Editing a Nanobody Against a Maf Family Protein

The target is a Maf family protein from Pseudomonadota: MSKEKLVLASKSAARRAMLENAGVAFEVRVAGVDEDAIKARSRDLDAAALAVRLAEAKALAVSRDDEAAWVLGSDQTLAFDGGLISKAKTLEAARGRLKSMRGKTHHLHSGAALAVKGQVVWSGVDTVQMRMRDFSEAFL

The starting nanobody, numbered sequentially along its chain, is: QVQLQESGGGLVQAGGSLRLSCVASGRTLSDYLMVWFRQAPGKERKFVAAIHNGGTNYAESVKGRFTISRDNAKNTVHLQMNSLKPEDTAVYYCHSLDLLGFEFYWGKGTQVTVSS

Backbone model:
Amino acid sequence: MSKEKLVLASKSAARRAMLENAGVAFEVRVAGVDEDAIKARSRDLDAAALAVRLAEAKALAVSRDDEAAWVLGSDQTLAFDGGLISKAKTLEAARGRLKSMRGKTHHLHSGAALAVKGQVVWSGVDTVQMRMRDFSEAFL
Amino acid sequence: QVQLQESGGGLVQAGGSLRLSCVASGRTLSDYLMVWFRQAPGKERKFVAAIHNGGTNYAESVKGRFTISRDNAKNTVHLQMNSLKPEDTAVYYCHSLDLLGFEFYWGKGTQVTVSS
Repeated sequence: MSKEKLVLASKSAARRAMLENAGVAFEVRVAGVDEDAIKARSRDLDAAALAVRLAEAKALAVSRDDEAAWVLGSDQTLAFDGGLISKAKTLEAARGRLKSMRGKTHHLHSGAALAVKGQVVWSGVDTVQMRMRDFSEAFL
Repeated sequence: QVQLQESGGGLVQAGGSLRLSCVASGRTLSDYLMVWFRQAPGKERKFVAAIHNGGTNYAESVKGRFTISRDNAKNTVHLQMNSLKPEDTAVYYCHSLDLLGFEFYWGKGTQVTVSS
């Protein structure tokens, strides 16, 4: 079977660009995944393991519906001050989050998973240590 | 430009063991995802086990009985199959995937037959 189909189960522009730059043929197909439910069931996981779990869930959700495809799922989590950082829902919450992060070290965990025929066959995580530059209120 | 050759299949009694090997030529596979699939007659190909950089994944039906391993010096992947059952009877295929370019390669398969 020399003709395999790759599906990207992620909205990530960076992941799309990486595949496009490598000359890889792929489709994008995103299935609904209840990330809050996964986080609730995974409270004992650190941020890196959670990124992998979310990537796996996204890959599996699509793979179960397309038995011919290899499905690449991905997700990211951000860890700060020993804890997972949630996505801010308002501009005010986002601005408050950024101020509290000023001048401190963060870890960005990029999880990825590959699934075929409803089975995860590979998963991984890459971690980038970030130090936010001090920024003034004028930056916001 | 990668060629995969499986070996180590054969006939074995239930409860016995076999060790499959998959030797690659044409390119070093140390960075590739290596996967074993199996296919019983008239059935679809099913995942068995995978290995990448020491990390492993197994189908639930083989956990605790099968072990995948890699010998990078010999460019070889092994599947140790213990406590074999008649339902393990299949052609076993070695599969490799370059995670950077998503190039897929298949071996020709090796027959495993488990008699009761």

All structures and binding effects described here are computed, not measured.

Round 1. Leu100Trp and Phe102Met alter the binder's CDR3 loop, where Leu100 grazes target Ala22 and Val24, and Phe102 rests against target Leu6, Leu19 and Val24. According to the prediction, the pair makes the binder far worse at holding the target. No reliable binding arrangement emerges. Lost aromatic packing at 102 or excess bulk at 100 could be responsible. The starting design remains the template, the best design so far and the one that receives the next edits.

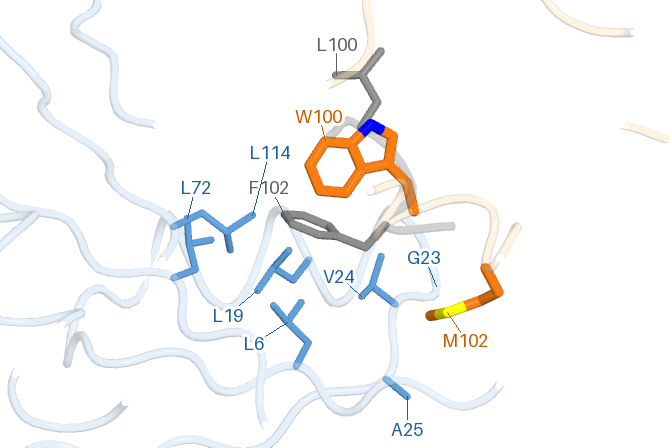
Phe102Met and Leu100Trp on the template's pose, with old side chains gray, new ones orange, and target Leu6, Leu19, Val24 and their neighbors blue. Here and below, any dashes link polar atoms that lie close in one sampled model; the text counts only contacts that most of the models share.

Round 2. Asp31Asn changes a CDR1 residue with no lasting target contact, and Gly101Val a CDR3 residue that brushes target Val24. For these edits, the model expects binding to rise. Asn31 still makes no lasting contact, Val101 lightly touches target Ala22 and Val24, and binder Phe102 now reaches target Leu72. Replacing flexible glycine may steady the loop, although the lost negative charge could also contribute. Both edits enter the template.

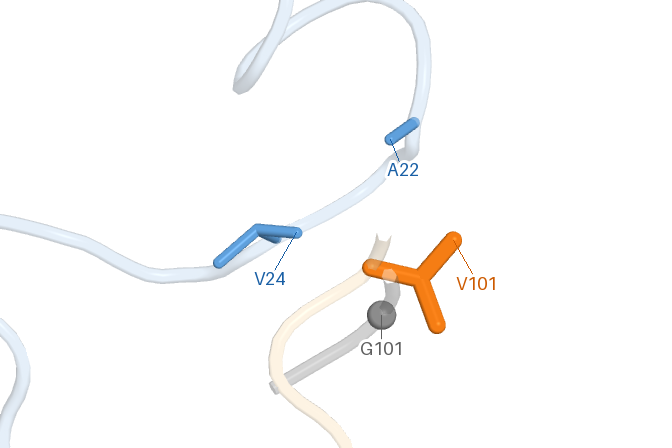
Gly101Val beside target Ala22 and Val24.

Round 3. Val35Trp and Phe104Asn replace a CDR1 valine that just reaches target Trp70 and a CDR3 ring lying against target Glu4 and Trp70. Assuming the binder acquires both, the complex is predicted to be less stable. The binder docks differently, with Trp35 against target Val24 and Asn104 against target Ala22. Added bulk or the missing ring may spoil the fit around Trp70. Neither edit is kept.

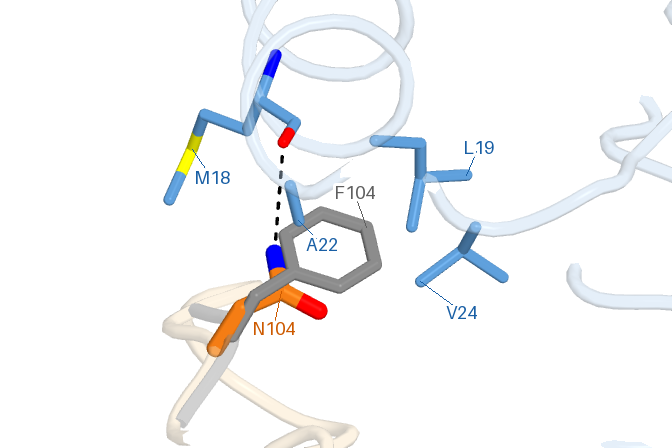
Phe104Asn with target Met18, Leu19, Ala22 and Val24, the template overlaid on the variant's pose.

Round 4. Leu33Met in CDR1 and Leu97Val in CDR3 change leucines that contact target Trp122 and Trp70, respectively. The modelled interface is likely worse than the template's. Both new residues keep those partners, and binder Phe102 adds target Leu114, so the contacts do not explain the decline. The template stands.

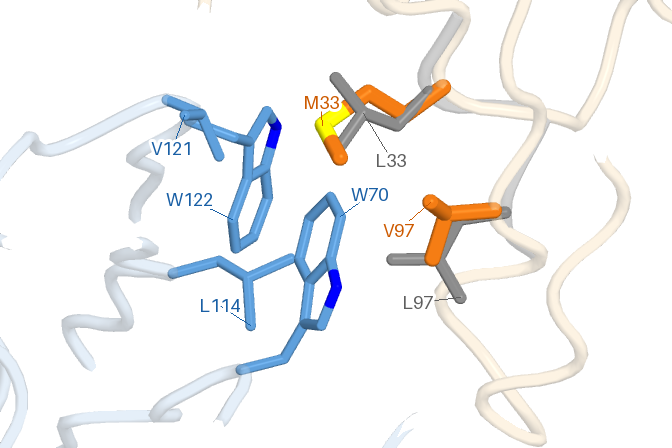
Leu33Met and Leu97Val among target Trp70, Leu114, Val121 and Trp122.

Round 5. Phe104His exchanges the ring that lies against target Glu4 and Trp70. Following this edit, the binder is expected to bind more tightly. His104 retains both contacts, although binder Trp106 loses its packing against Glu4. A smaller, polar ring plausibly suits a site shared by an acidic side chain and an aromatic one. His104 joins the template.

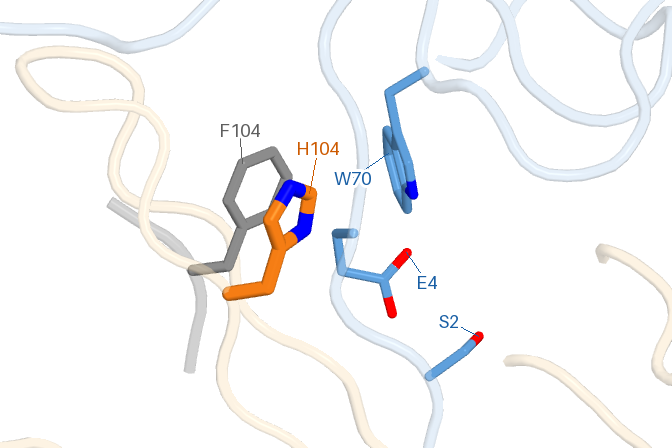
Phe104His with target Ser2, Glu4 and Trp70.

Round 6. His95Lys and His104Arg replace two CDR3 histidines that touch target Trp70, the second also touching target Glu4. According to the prediction, they greatly weaken the binder's hold. Lys95 stays against Trp70 and forms a salt bridge with Glu4, while Arg104 hydrogen-bonds to the Glu4 backbone but leaves Trp70. Binder Trp106 regains its packing against Glu4. These gains apparently cannot replace what compact rings supply beside the tryptophan. Both histidines stay.

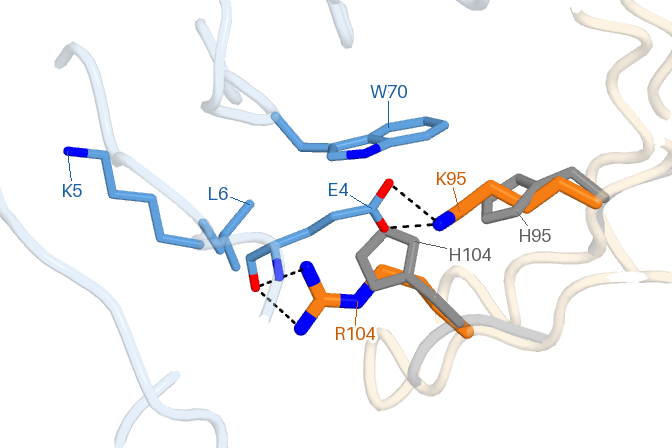
His104Arg and His95Lys near target Glu4, Lys5, Leu6 and Trp70.

Round 7. Leu33Glu and Val101Glu put acids where leucine meets target Trp122 and valine skims target Ala22 and Val24. For this pair, the model expects binding to fall sharply. It cannot place the binder with confidence. Both sites are largely nonpolar, so the likely cost is stripping water from a carboxylate without offering it a partner. The template is unchanged.

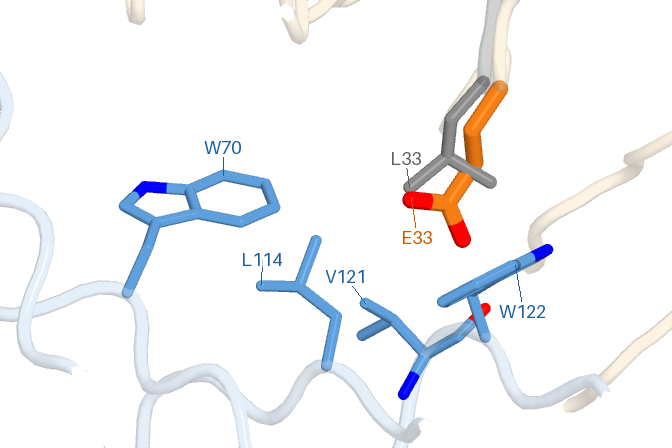
Leu33Glu on the template's pose, with target Trp70, Leu114, Val121 and Trp122.

Round 8. Leu97Lys and Leu99Gly replace CDR3 leucines resting on target Trp70 and Trp122, respectively. Assuming the binder acquires them, the computed complex is far less stable. Its geometry is uncertain. Lysine brings charge to a hydrophobic contact, while glycine removes a side chain and loosens the backbone, and either could explain the loss. Both edits are dropped.

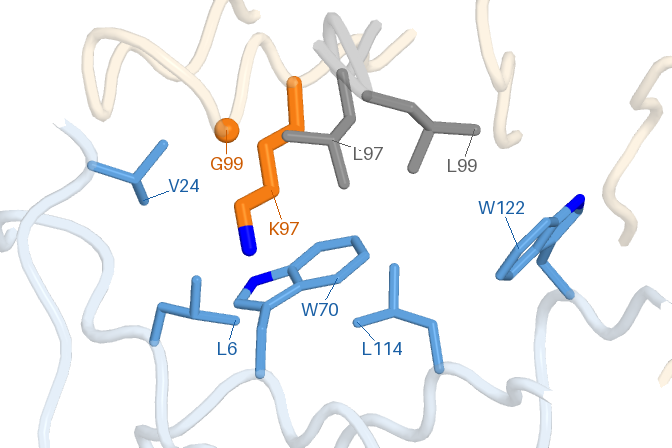
Leu97Lys and Leu99Gly on the template's pose, with target residues including Trp70, Leu114 and Trp122.

Round 9. His95Gln replaces a ring against target Trp70, and Val101Ile enlarges a residue that brushes target Ala22 and Val24. The predicted interface is likely much worse than the template's. Gln95 still meets Trp70, and Ile101 grazes only Val24, small changes that hardly explain so large a loss. Together with round 6, this suggests that histidine matters at 95, though neither round isolates it. The template stays as it is.

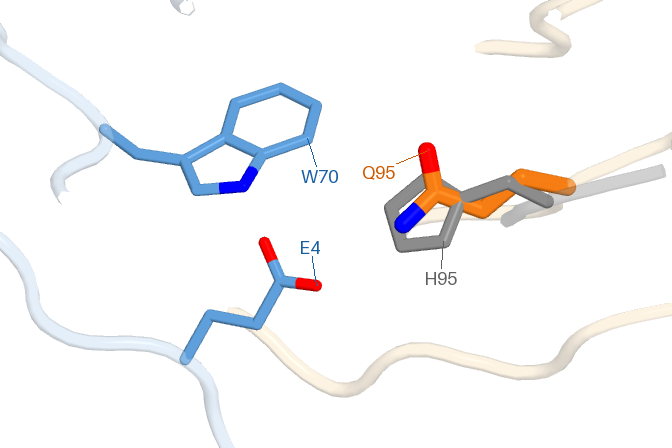
His95Gln beside target Glu4 and Trp70.

Round 10. Leu99Asp and Leu100Gly remove adjacent leucines, the first against target Trp122 and the second at the edge of target Ala22 and Val24. Following these edits, the binder is predicted to bind far less tightly. No dependable docking is found. The loop probably suffers from lost hydrophobic surface, added charge or greater flexibility. Both leucines are retained.

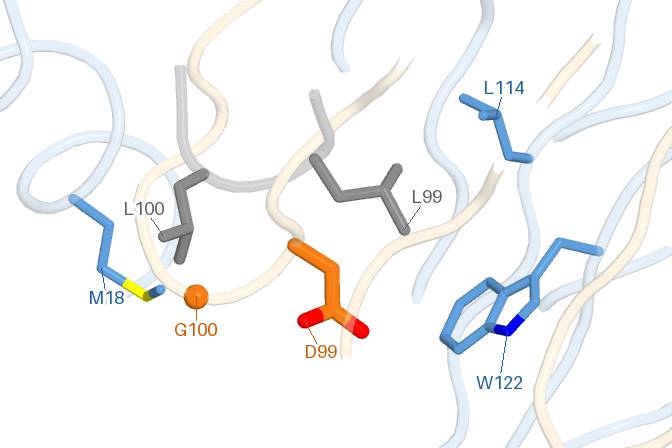
Leu99Asp and Leu100Gly with target Met18, Leu114 and Trp122.

Round 11. His52Glu changes a CDR2 residue that both lies against target Trp122 and hydrogen-bonds to it. According to the prediction, this edit alone makes the binder much worse at holding the target. Glu52 still touches Trp122, but the hydrogen bond disappears. Histidine seems to combine a flat surface with a well-placed polar atom in a way that flexible, charged glutamate does not. His52 stays.

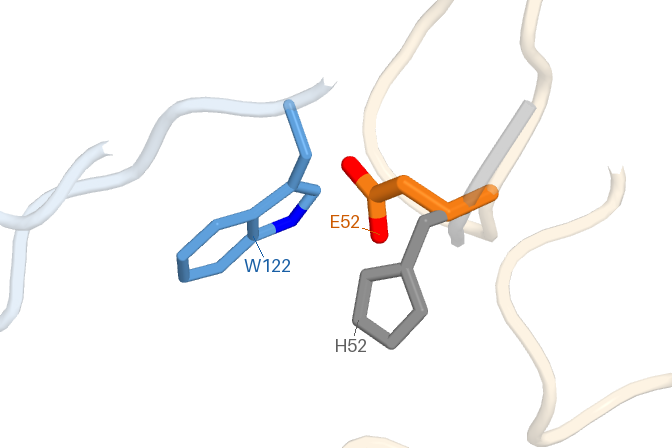
His52Glu next to target Trp122.

Round 12. Leu99Lys and Phe102Thr replace a leucine on target Trp122 and the ring now seated among target Leu6, Leu19, Val24 and Leu114. For these edits, the model expects a steep fall in binding. The binder shifts, with Lys99 making a backbone hydrogen bond to target Arg15 and a salt bridge to target Asp126, while Thr102 has no persistent partner. The new polar links appear to be poor compensation for the lost hydrophobic packing. Neither edit is carried forward.

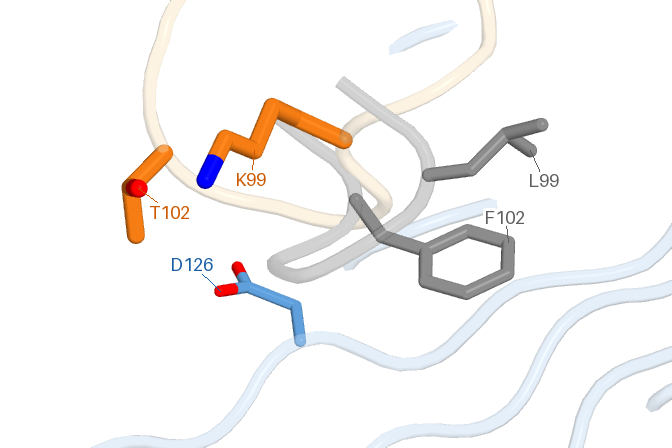
Phe102Thr and Leu99Lys with target Asp126, the template overlaid on the variant's pose.

Round 13. Leu97Glu and Val101Phe alter the leucine against target Trp70 and the valine bordering target Ala22 and Val24. Assuming the binder acquires both, the complex is expected to be much less stable. The binder finds no convincing position. As in round 8, charge at 97 is a plausible cause, but a bulky ring at 101 could also disturb the loop. The template keeps its residues.

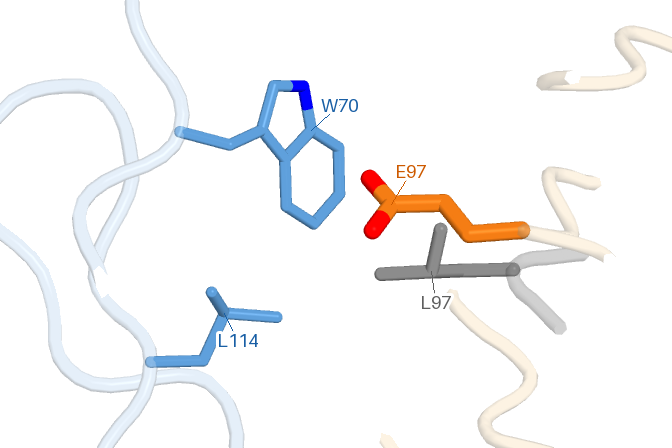
Leu97Glu on the template's pose, with target Trp70 and Leu114.

Round 14. Asn57Leu replaces a CDR2 residue that contacts target Val121 and hydrogen-bonds to its backbone. The computed interface is likely far worse than the template's. No trustworthy arrangement remains to inspect. Leucine is close to asparagine in size, but its side chain cannot form hydrogen bonds, which suggests that this target strand needs a polar partner. The edit is set aside.

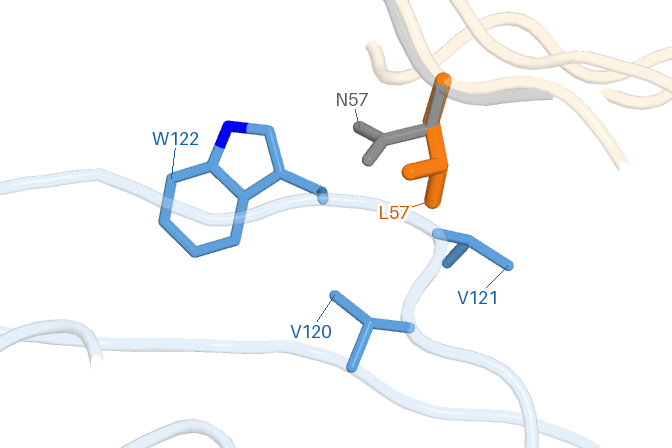
Asn57Leu on the template's pose, with target Val120, Val121 and Trp122.

Round 15. Val101Pro and Phe102Ser change the valine skimming target Ala22 and Val24 and the ring contacting target Leu6, Leu19, Val24 and Leu114. Following these edits, predicted binding is far weaker. The binder sits differently, and neither new residue keeps a stable contact. This echoes the other losses of Phe102, although proline may also distort the loop. Both edits are discarded.

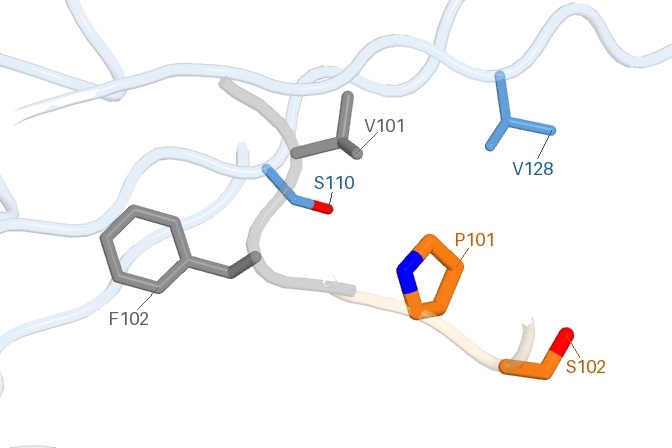
Phe102Ser and Val101Pro with target Ser110 and Val128, the template overlaid on the variant's pose.

Round 16. Asn57Arg replaces the asparagine bonded to the backbone of target Val121, and Leu97Val shortens the leucine on target Trp70. According to the prediction, the pair makes the binder better at holding the target. Arg57 forms a salt bridge with target Glu56, lies along target Val120 and Val121, and hydrogen-bonds to target Ser123. Val97 keeps Trp70. Binder Glu103 and Tyr105 now meet target Met1, and binder His104 makes a backbone-to-backbone hydrogen bond with target Ser2. Arginine's long stem and charged tip offer a likely explanation, but neither edit is tested alone. Both enter the template.

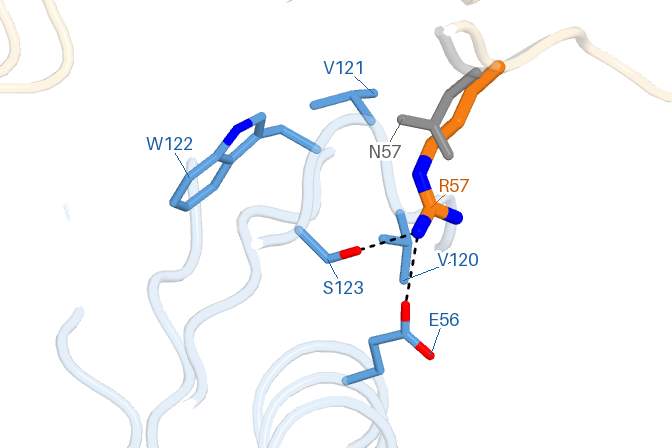
Asn57Arg with target Glu56, Val120, Val121, Trp122 and Ser123.

Round 17. Leu100Ile reshapes a side chain that now only grazes target Ala22. For this edit, the model expects binding to hold about level. Ile100 lightly touches target Ala22 and Val24. So marginal a contact probably distinguishes little between two hydrophobic residues of equal size. The template keeps Leu100.

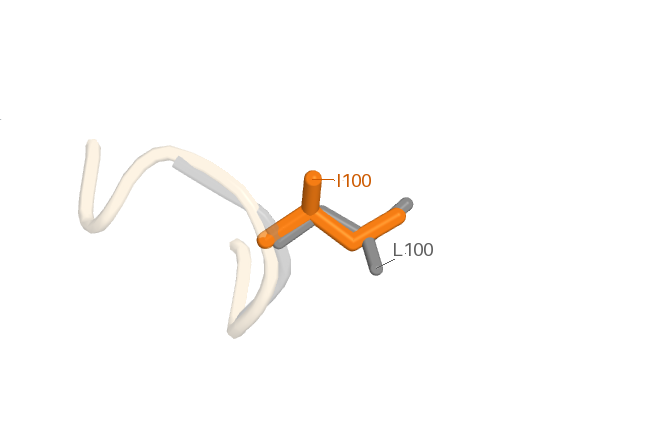
Leu100Ile, with no target residue near enough to be drawn.

Round 18. Arg57Gln and His95Trp replace the arginine spanning target Glu56, Val120, Val121 and Ser123 and the histidine on target Trp70. Assuming the binder acquires both, the modelled complex is far less stable. In an altered docking, Gln57 contacts target Trp122 and hydrogen-bonds to the Ser123 backbone, while Trp95 meets target Phe26 and Leu114. The lost salt bridge, crowding at 95, or both may be responsible. Neither edit is kept.

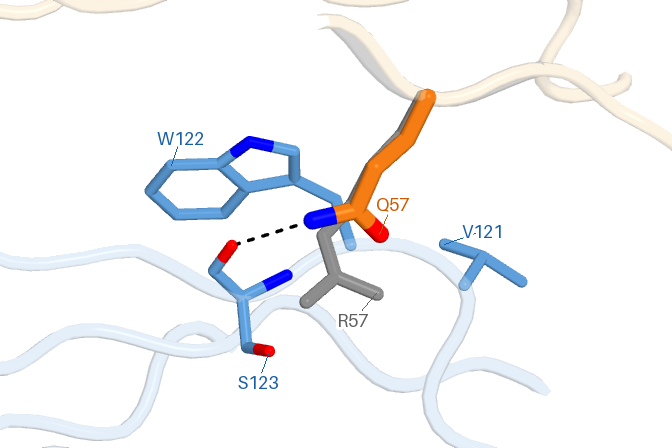
Arg57Gln with target Val121, Trp122 and Ser123, the template overlaid on the variant's pose.

The best design comes from round 16 and carries Asp31Asn, Asn57Arg, Leu97Val, Gly101Val and Phe104His. Its interface is confidently modelled, and it is predicted to bind far better than the starting nanobody. Its sequence is: QVQLQESGGGLVQAGGSLRLSCVASGRTLSNYLMVWFRQAPGKERKFVAAIHNGGTRYAESVKGRFTISRDNAKNTVHLQMNSLKPEDTAVYYCHSVDLLVFEHYWGKGTQVTVSS

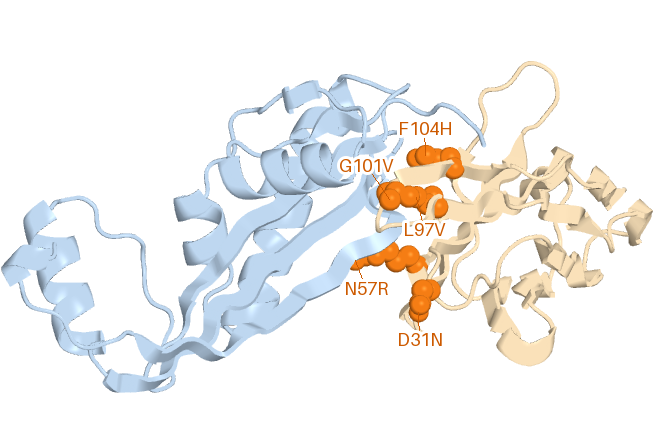
The final complex, with the target pale blue, the binder pale orange, and side chains that differ from the start as orange spheres.

The predictions favor a binder that covers the target's two tryptophans and fills the hydrophobic patch nearby. Target Trp70 takes compact rings at binder positions 95 and 104 and an aliphatic residue at 97. Target Trp122 takes leucines at 33 and 99 and a hydrogen-bonding histidine at 52. The patch formed by target Leu6, Leu19, Val24, Leu72 and Leu114 takes phenylalanine at 102. Of these preferences, only those at 52 and 104 rest on single edits. Binder framework residues Phe37, Phe47 and Trp106 also make contacts, but their importance is untested.

Around this core, the predictions favor a hydrogen-bonding side chain at 57, with arginine reaching target Glu56 in the best design. Position 100 accepts leucine or isoleucine, and valine serves at 101. They disfavor leucine at 57, glutamate at 52, and combinations that put charge at 33, 97 or 99, remove the ring at 102, or introduce tryptophan at 35, 95 or 100. A new salt bridge accompanies better predicted binding only where the existing packing is preserved.